# Editing a nanobody against a phosphoesterase

The target was a phosphoesterase: MWLILSDTHDNMEVLKKVEELVSEKNIEKIFHCGDFVAPFTLGRLIKEGVDFYGVFGNNDGEVLLLDKRSGGRIKKPPISLEVDGLRIAMMHEPVLLDAIVRSQEFDLVLYGHTHKVDVRKEGKTLVVNPGEACGYLSGRSTVYLFDPRTREGELLEL

The starting nanobody, numbered sequentially along its chain, was: EVQLQESGGGLVQAGGSLRLSCAASGRTFSTYISGWFRQAPGKEREFVAEINLSGDKTYYADSVKGRFTISRDNAKNTVYLQMNSLKPEDTAVYYCAALDLYELKQVYWGQGTQVTVSS

Structure prediction before any mutation:
Amino acid sequence: MWLILSDTHDNMEVLKKVEELVSEKNIEKIFHCGDFVAPFTLGRLIKEGVDFYGVFGNNDGEVLLLDKRSGGRIKKPPISLEVDGLRIAMMHEPVLLDAIVRSQEFDLVLYGHTHKVDVRKEGKTLVVNPGEACGYLSGRSTVYLFDPRTREGELLEL
Amino acid sequence: EVQLQESGGGLVQAGGSLRLSCAASGRTFSTYISGWFRQAPGKEREFVAEINLSGDKTYYADSVKGRFTISRDNAKNTVYLQMNSLKPEDTAVYYCAALDLYELKQVYWGQGTQVTVSS
């Protein structure tokens, strides 16, 4: 089971709920699409035995500290990954998003920034913006659970 | 590295047309997806149009649908934006963006070309 989230924006109450969810659902991998903001939030996101993949967002001003405290697990977007046989594109801002999706080169395309949920399938490609974990703009704190074996997922409100 | 150079901007009256060009150099452009963005004074850069590798699939912002057309000529390493029925609210600096789809490493931006639409 994989957890996809974005735009946590220092919300420690939400991050406590994320920690509980990671344990309860036996989350094996976390994908964070940016806007952590403060490096101290990483202590609730990066856990022993759970793989972590991140990209910087436009509000991530402490790049050096985020890089250091994540052990280099947060990268400048866009990036491509191959994880458990899935080809994944990750970004924060959706620059050239539709061209990336329509290429059919990826199984997953993950992004953030808009604070709006976007879950759709285009050919083989599943597009996921999990919404904002912080809940500050929409009033809803959301994350996305994904099963890499079935390639199915669900949005969860925290 | 790829370098992008926009051209074709200028002053035009409302209802008029302009054609922007984005010439790429440094690498073969055929593996690059591309698009046009614009930034008005005091506003964030916003999406205008994008185009796939072969040029047969395009996508547009709602504000420009039916008026703007993106195209590409891979033999010339160039992406175009045909802008018709221009409105004063189209006034902005227009930027070309490109990304190598197979490396997916960084977005390259041109320096921009000014488009000014007078009423």

All structures described here, and every gain, loss or lack of change, were computed rather than measured.

1. The first candidate carried G35R, Y59W and K105A, and the predicted effect was strongly negative. In the starting binder, Tyr59 of CDR2 lay against the target's Asp98 and Arg102, while Gly35 and Lys105 only grazed target Leu96 and Pro78, respectively. The edited nanobody could not be placed reliably. Arginine may have needed room that the glycine site lacked, though the three edits could not be judged separately.

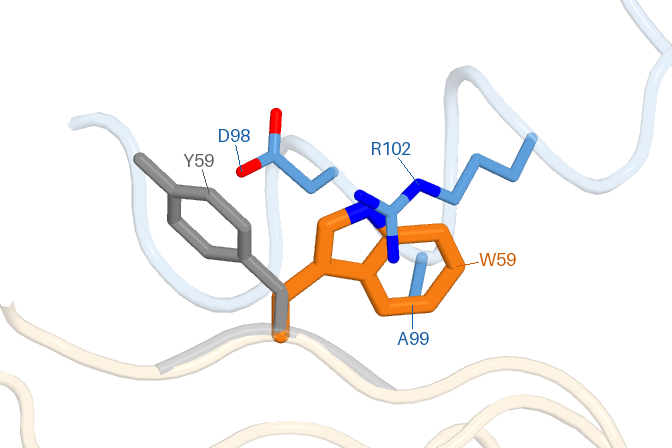
Y59W is overlaid on the starting pose near target Asp98 and Arg102, with the old side chain gray, the new one orange and target residues blue. These views use one predicted model apiece and draw its polar contacts as dashes; the text goes by what most predictions agree on, which may be fewer bonds.

2. With Y59R, L101H and L104F, the modelled interaction got much weaker. The two CDR3 leucines had shared the target's Ile100, and Leu104 had also reached target Pro78, Ile79, Ser80, Ala89 and Phe106. No dependable complex emerged. Rings may have fitted this largely hydrophobic surface poorly, and the new arginine would have brought a like charge near target Arg102.

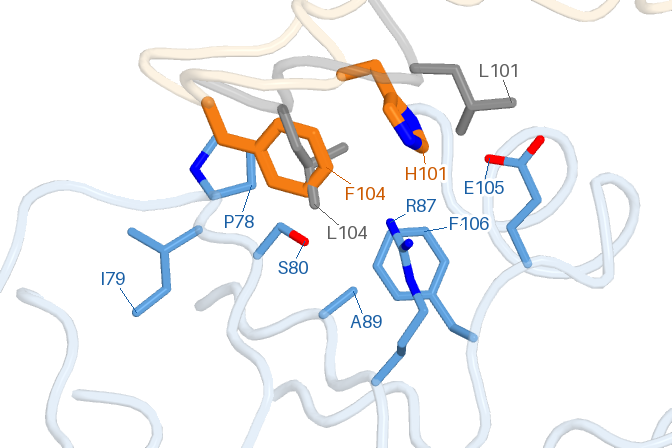
L104F and L101H appear with target Pro78, Ile79, Glu105 and Phe106.

3. L101I and L104V came next, with a positive predicted effect. Binder Ile101 kept the leucine's contacts with target Ile100, Ser103 and Glu105, adding Phe106 and a backbone hydrogen bond to Arg87. The shorter Val104 covered only target Pro78, Ile79 and Ser80. Elsewhere some packing was lost, but binder Glu50 gained a salt bridge to target Arg102. The beta-branched pair may have seated the loop more favorably, and this became the running best.

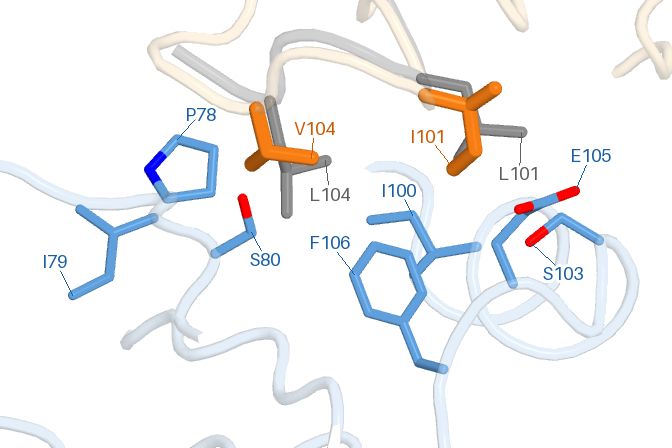
L104V and L101I are shown among target Pro78, Ile79, Ile100, Glu105 and Phe106.

4. E50D, Y102K and K105W made the modelled interaction far weaker. Binder Trp105 spread over the target patch around Pro78 and Phe106 and hydrogen-bonded to its backbone, while Asp50 preserved the bridge to target Arg102. However, binder Lys102 hardly reached target Glu105, where tyrosine had rested, and Ile101 lost its packing against target Ile100, Ser103 and Phe106. The tryptophan's new contacts may have come at the expense of the rest of CDR3.

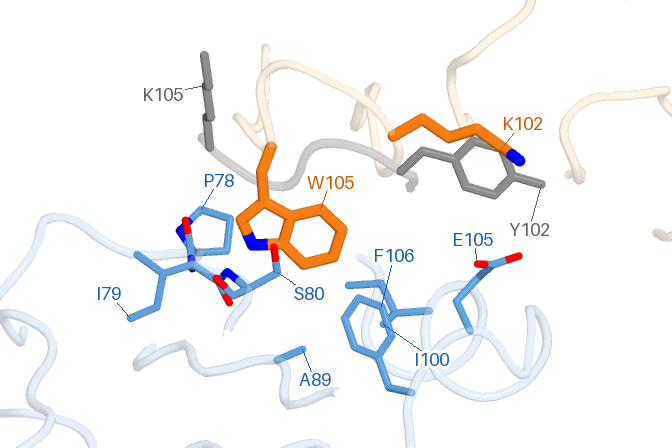
K105W and Y102K are drawn with target Pro78, Ile79, Glu105 and Phe106.

5. For K57R, I101L and V104L, the predicted effect was negative. Restoring the binder's leucines restored the wide footprint at 104, but position 101 gave up target Phe106 and the hydrogen bond to Arg87. Binder Arg57 merely brushed target Arg102, where lysine had made no lasting contact. Together with candidate 3, this suggested that broader coverage at 104 was not in itself an advantage.

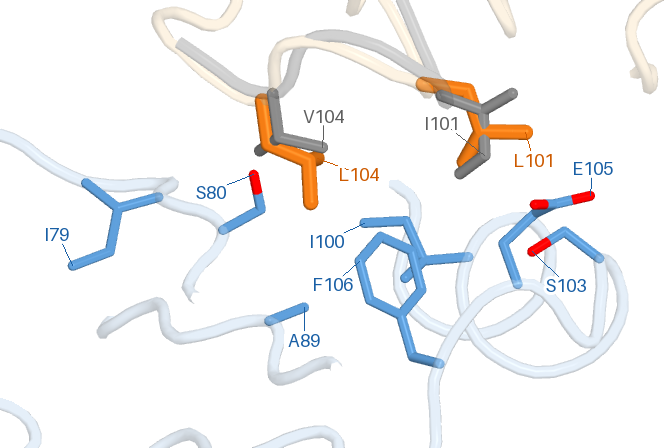
V104L and I101L appear beside target Ile79, Ala89, Ile100 and Phe106.

6. The pair E103D and Q106R had an essentially neutral predicted effect. Neither acid at binder position 103 engaged the target steadily, and arginine at 106 skimmed target Pro78 just as glutamine had. Both side chains seemed too peripheral to matter much, and the running best stayed as it was.

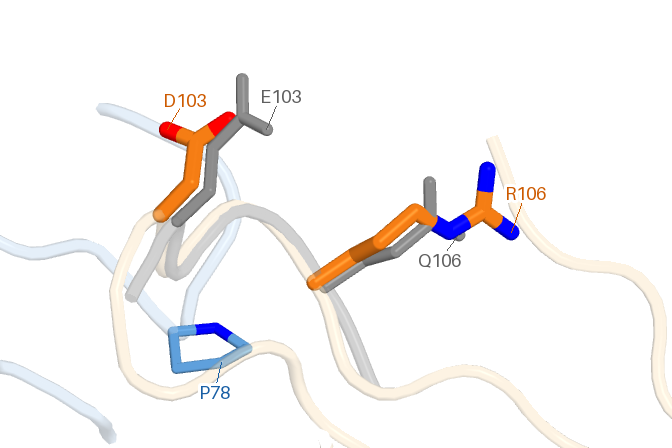
Q106R and E103D are shown with target Pro78.

7. After I33Q, G35N and L99F, the modelled interaction weakened sharply. Binder Ile33 had rested on the target's Leu96, Ala99 and Ile100, with Leu99 also against that isoleucine and Gly35 at the edge of the patch. The candidate had no trustworthy pose. Two polar amides and a bulkier ring may have been a poor match for this aliphatic surface.

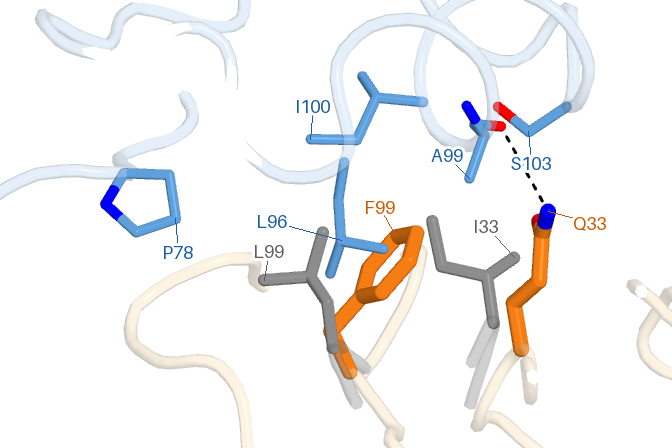
L99F and I33Q are drawn near target Leu96, Ala99 and Ile100.

8. Y59K, A97S and Y102V gave a weaker modelled interaction. Binder Lys59 formed a salt bridge with target Asp98 in place of tyrosine's packing on Arg102, and binder Glu50 lost its bridge to that arginine. Val102 traded contact with target Glu105 for a backbone hydrogen bond to target Arg87, while Ser97 stayed marginal. The new bonds, including one from binder Thr58 to target Arg102, apparently did not repay the losses.

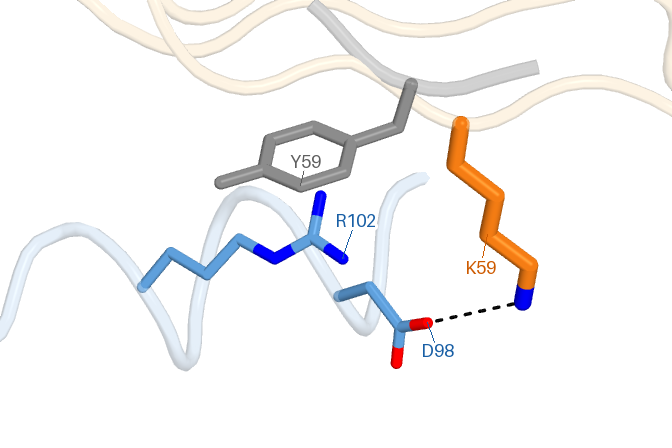
Y59K appears with target Asp98 and Arg102.

9. Combining I33D, Y59F and V104P had a large negative predicted effect. No reliable structure was available to explain it. Aspartate put a charge where binder Ile33 had met the target's hydrophobic Leu96, Ala99 and Ile100, which was plausibly costly. Proline may also have bent CDR3 where Val104 had lain along target Pro78, Ile79 and Ser80.

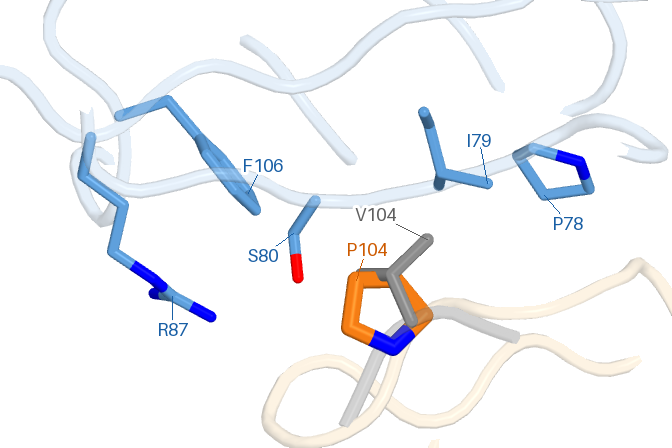
V104P is overlaid on the running best's pose beside target Pro78, Ile79 and Ser80.

10. With I33T, I101P and E103T, the modelled interaction got stronger. Binder Thr33 kept only target Ala99. Pro101 exchanged isoleucine's contacts for packing on that alanine and a backbone hydrogen bond to target Ser103. Thr103 made a backbone hydrogen bond to target Ser80, whereas glutamate had been unengaged. In the framework, Glu44 gained a hydrogen bond to target His113 and Arg45 a salt bridge to target Glu93, while CDR2's Glu50 shifted from target Asp98 and Ala99 to Leu96. Such scattered changes suggested that the whole nanobody had resettled. All three edits entered the running best.

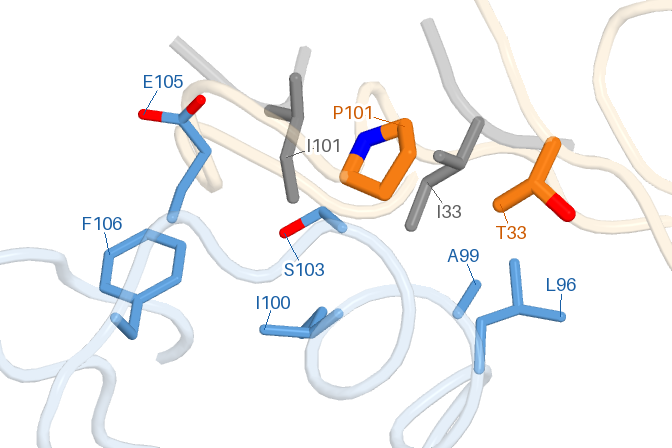
I101P and I33T are shown among target Leu96, Ala99, Ile100 and Ser103.

11. The predicted effect of E50S and L99E was heavily negative. Binder Glu50 had paired with target Arg102, and Leu99 had covered target Leu96 and Ile100. The candidate found no convincing placement, perhaps because serine could not form the salt bridge and glutamate brought a charge onto a nonpolar patch.

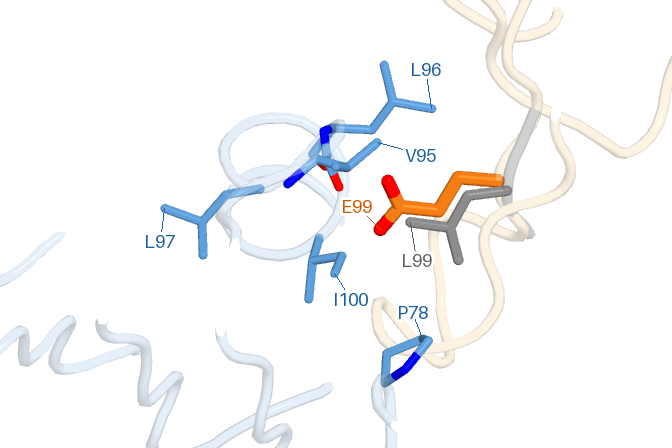
L99E is laid onto the running best's pose near target Val95, Leu96 and Ile100.

12. T33V, Y59F and V104P left the modelled interaction much weaker. Binder Thr33 had touched target Ala99, Tyr59 had hydrogen-bonded to target Arg102, and Val104 had nestled among target Pro78, Ile100 and Phe106. The new arrangement was uncertain. Candidate 9 had shared the last two edits, which cast suspicion on the missing hydroxyl or the proline without distinguishing them.

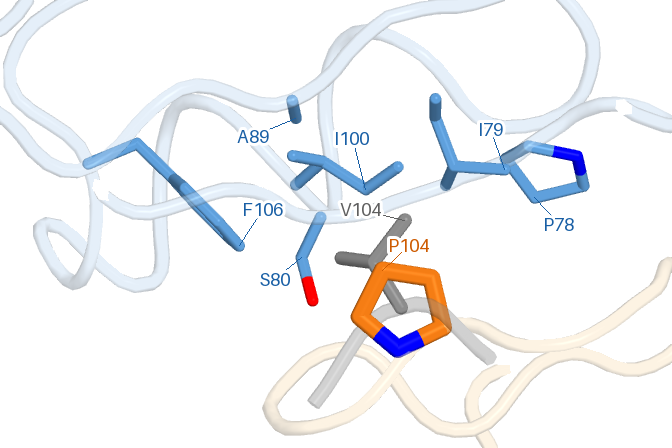
V104P appears with target Pro78, Ile100 and Phe106.

13. Next came Y59D and K105R, whose predicted effect was strongly negative. Binder Lys105 had scarcely met target Pro78, so losing Tyr59 from target Arg102 seemed the likelier cause, although no firm pose confirmed this. Aspartate could in principle pair with arginine, but it lacked the ring's reach and might have been repelled by target Asp98.

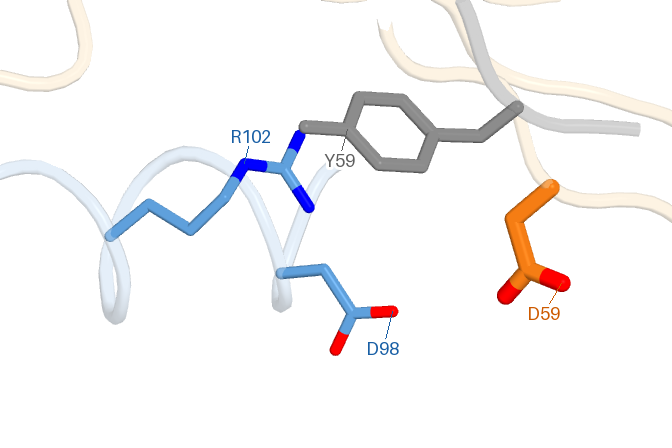
Y59D is drawn beside target Asp98 and Arg102.

14. The modelled interaction got far weaker with S34A, Y59S and L99Q. Binder Ser34 had made only glancing contact with target Leu96, whereas Tyr59 had held target Arg102 and Leu99 had lain on target Leu96 and Ile100. No clear binding mode remained, possibly because the polar replacements removed packing from CDR2 and CDR3 at once.

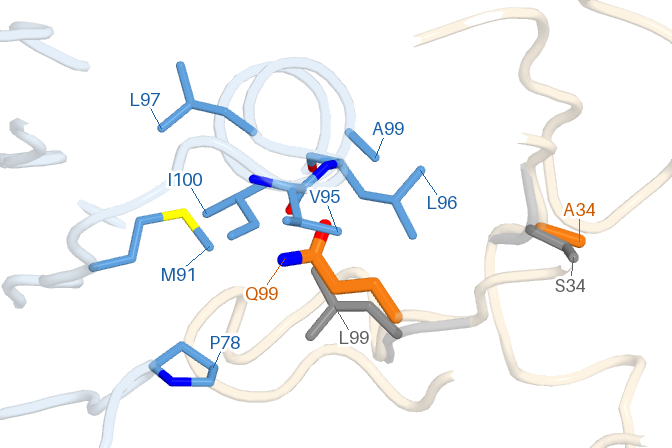
L99Q and S34A are overlaid on the running best's pose near target Val95, Leu96 and Ile100.

15. Y59R with L99Y produced a large negative predicted effect. The complex could not be modelled with confidence. Arginine in place of binder Tyr59 would have faced the target's positive Arg102, and tyrosine may have been too long and rigid for the space Leu99 had filled beside target Leu96 and Ile100.

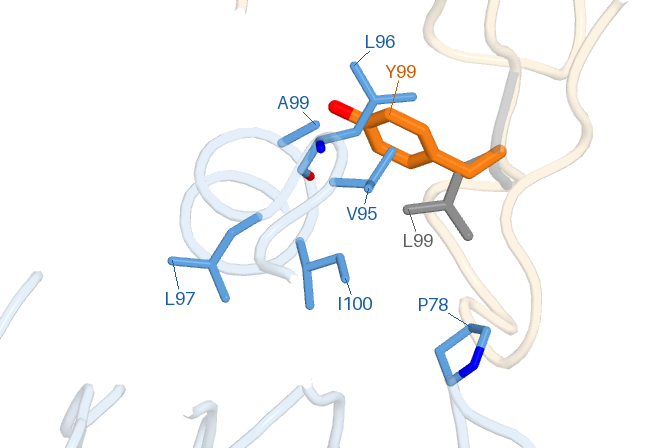
L99Y is laid onto the running best's pose with target Pro78, Leu96 and Ile100.

16. Y102F and V104K greatly weakened the modelled interaction. Binder Tyr102 had leaned on target Ser103 and Glu105, and Val104 on target Pro78, Ile100 and Phe106. The new contacts could not be established. Since phenylalanine preserved the ring, a charged lysine in valine's hydrophobic site seemed the more probable difficulty.

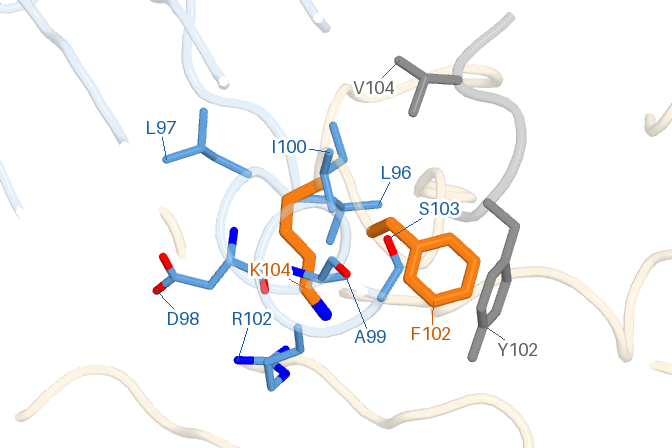
Y102F and V104K are overlaid on the running best's pose with target Ala99, Ile100 and Ser103.

17. For T33V, L99G and T103N, the predicted effect was sharply negative. Binder Thr33 had met target Ala99, and Thr103 had made a backbone hydrogen bond to target Ser80, but without a credible pose their replacements could not be assessed. Glycine removed the side chain that had covered target Leu96 and Ile100, and may also have loosened CDR3.

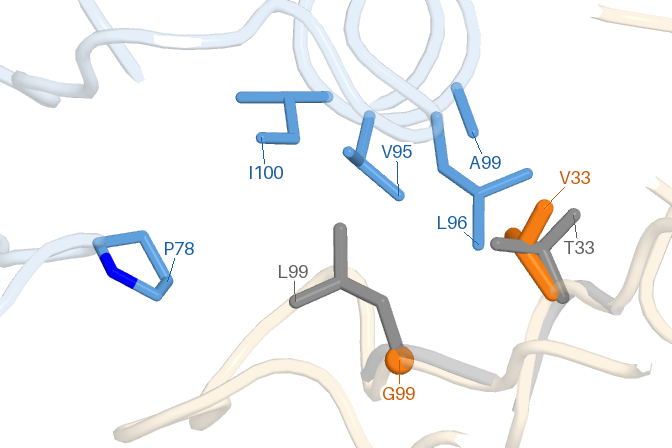
L99G and T33V appear near target Leu96, Ala99 and Ile100.

The overall best was candidate 10, which differed from the start by I33T, L101P, E103T and L104V. Its modelled interaction was far stronger than the starting one, and its interface was predicted with confidence.

Its sequence was: EVQLQESGGGLVQAGGSLRLSCAASGRTFSTYTSGWFRQAPGKEREFVAEINLSGDKTYYADSVKGRFTISRDNAKNTVYLQMNSLKPEDTAVYYCAALDPYTVKQVYWGQGTQVTVSS

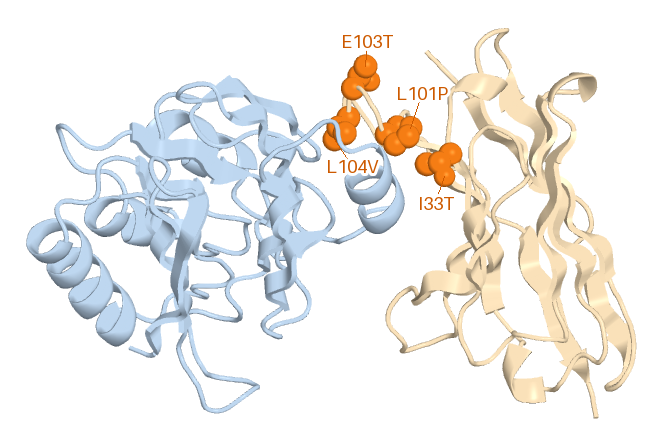
The final complex is shown with the target pale blue, the binder pale orange and side chains that differ from the start as orange spheres.

The predictions favored a binder that covered the target's hydrophobic surface with modest aliphatic side chains: leucine at 99 against target Leu96 and Ile100, and valine at 104 against target Pro78, Ile100 and Phe106. Binder Phe37, Val107 and Trp109, never edited, surrounded target Val95. At the polar edge, the favored design held target Arg102 with both an acid at 50 and tyrosine at 59, and laid the ring of its own Tyr102 against target Ser103 and Glu105. Binder Thr33, Pro101 and Thr103 were favored as a set, accompanied by new backbone hydrogen bonds and polar framework contacts.

The predictions disfavored every candidate that replaced binder Tyr59 or Leu99, enlarged Gly35, put glutamine or aspartate at 33, or placed phenylalanine, proline or lysine at 104. Because edits always came in groups, these preferences remained inferences. Overall, the predictions favored a compact CDR3 that fitted as a whole over extra bulk or a new salt bridge gained at the cost of existing contacts.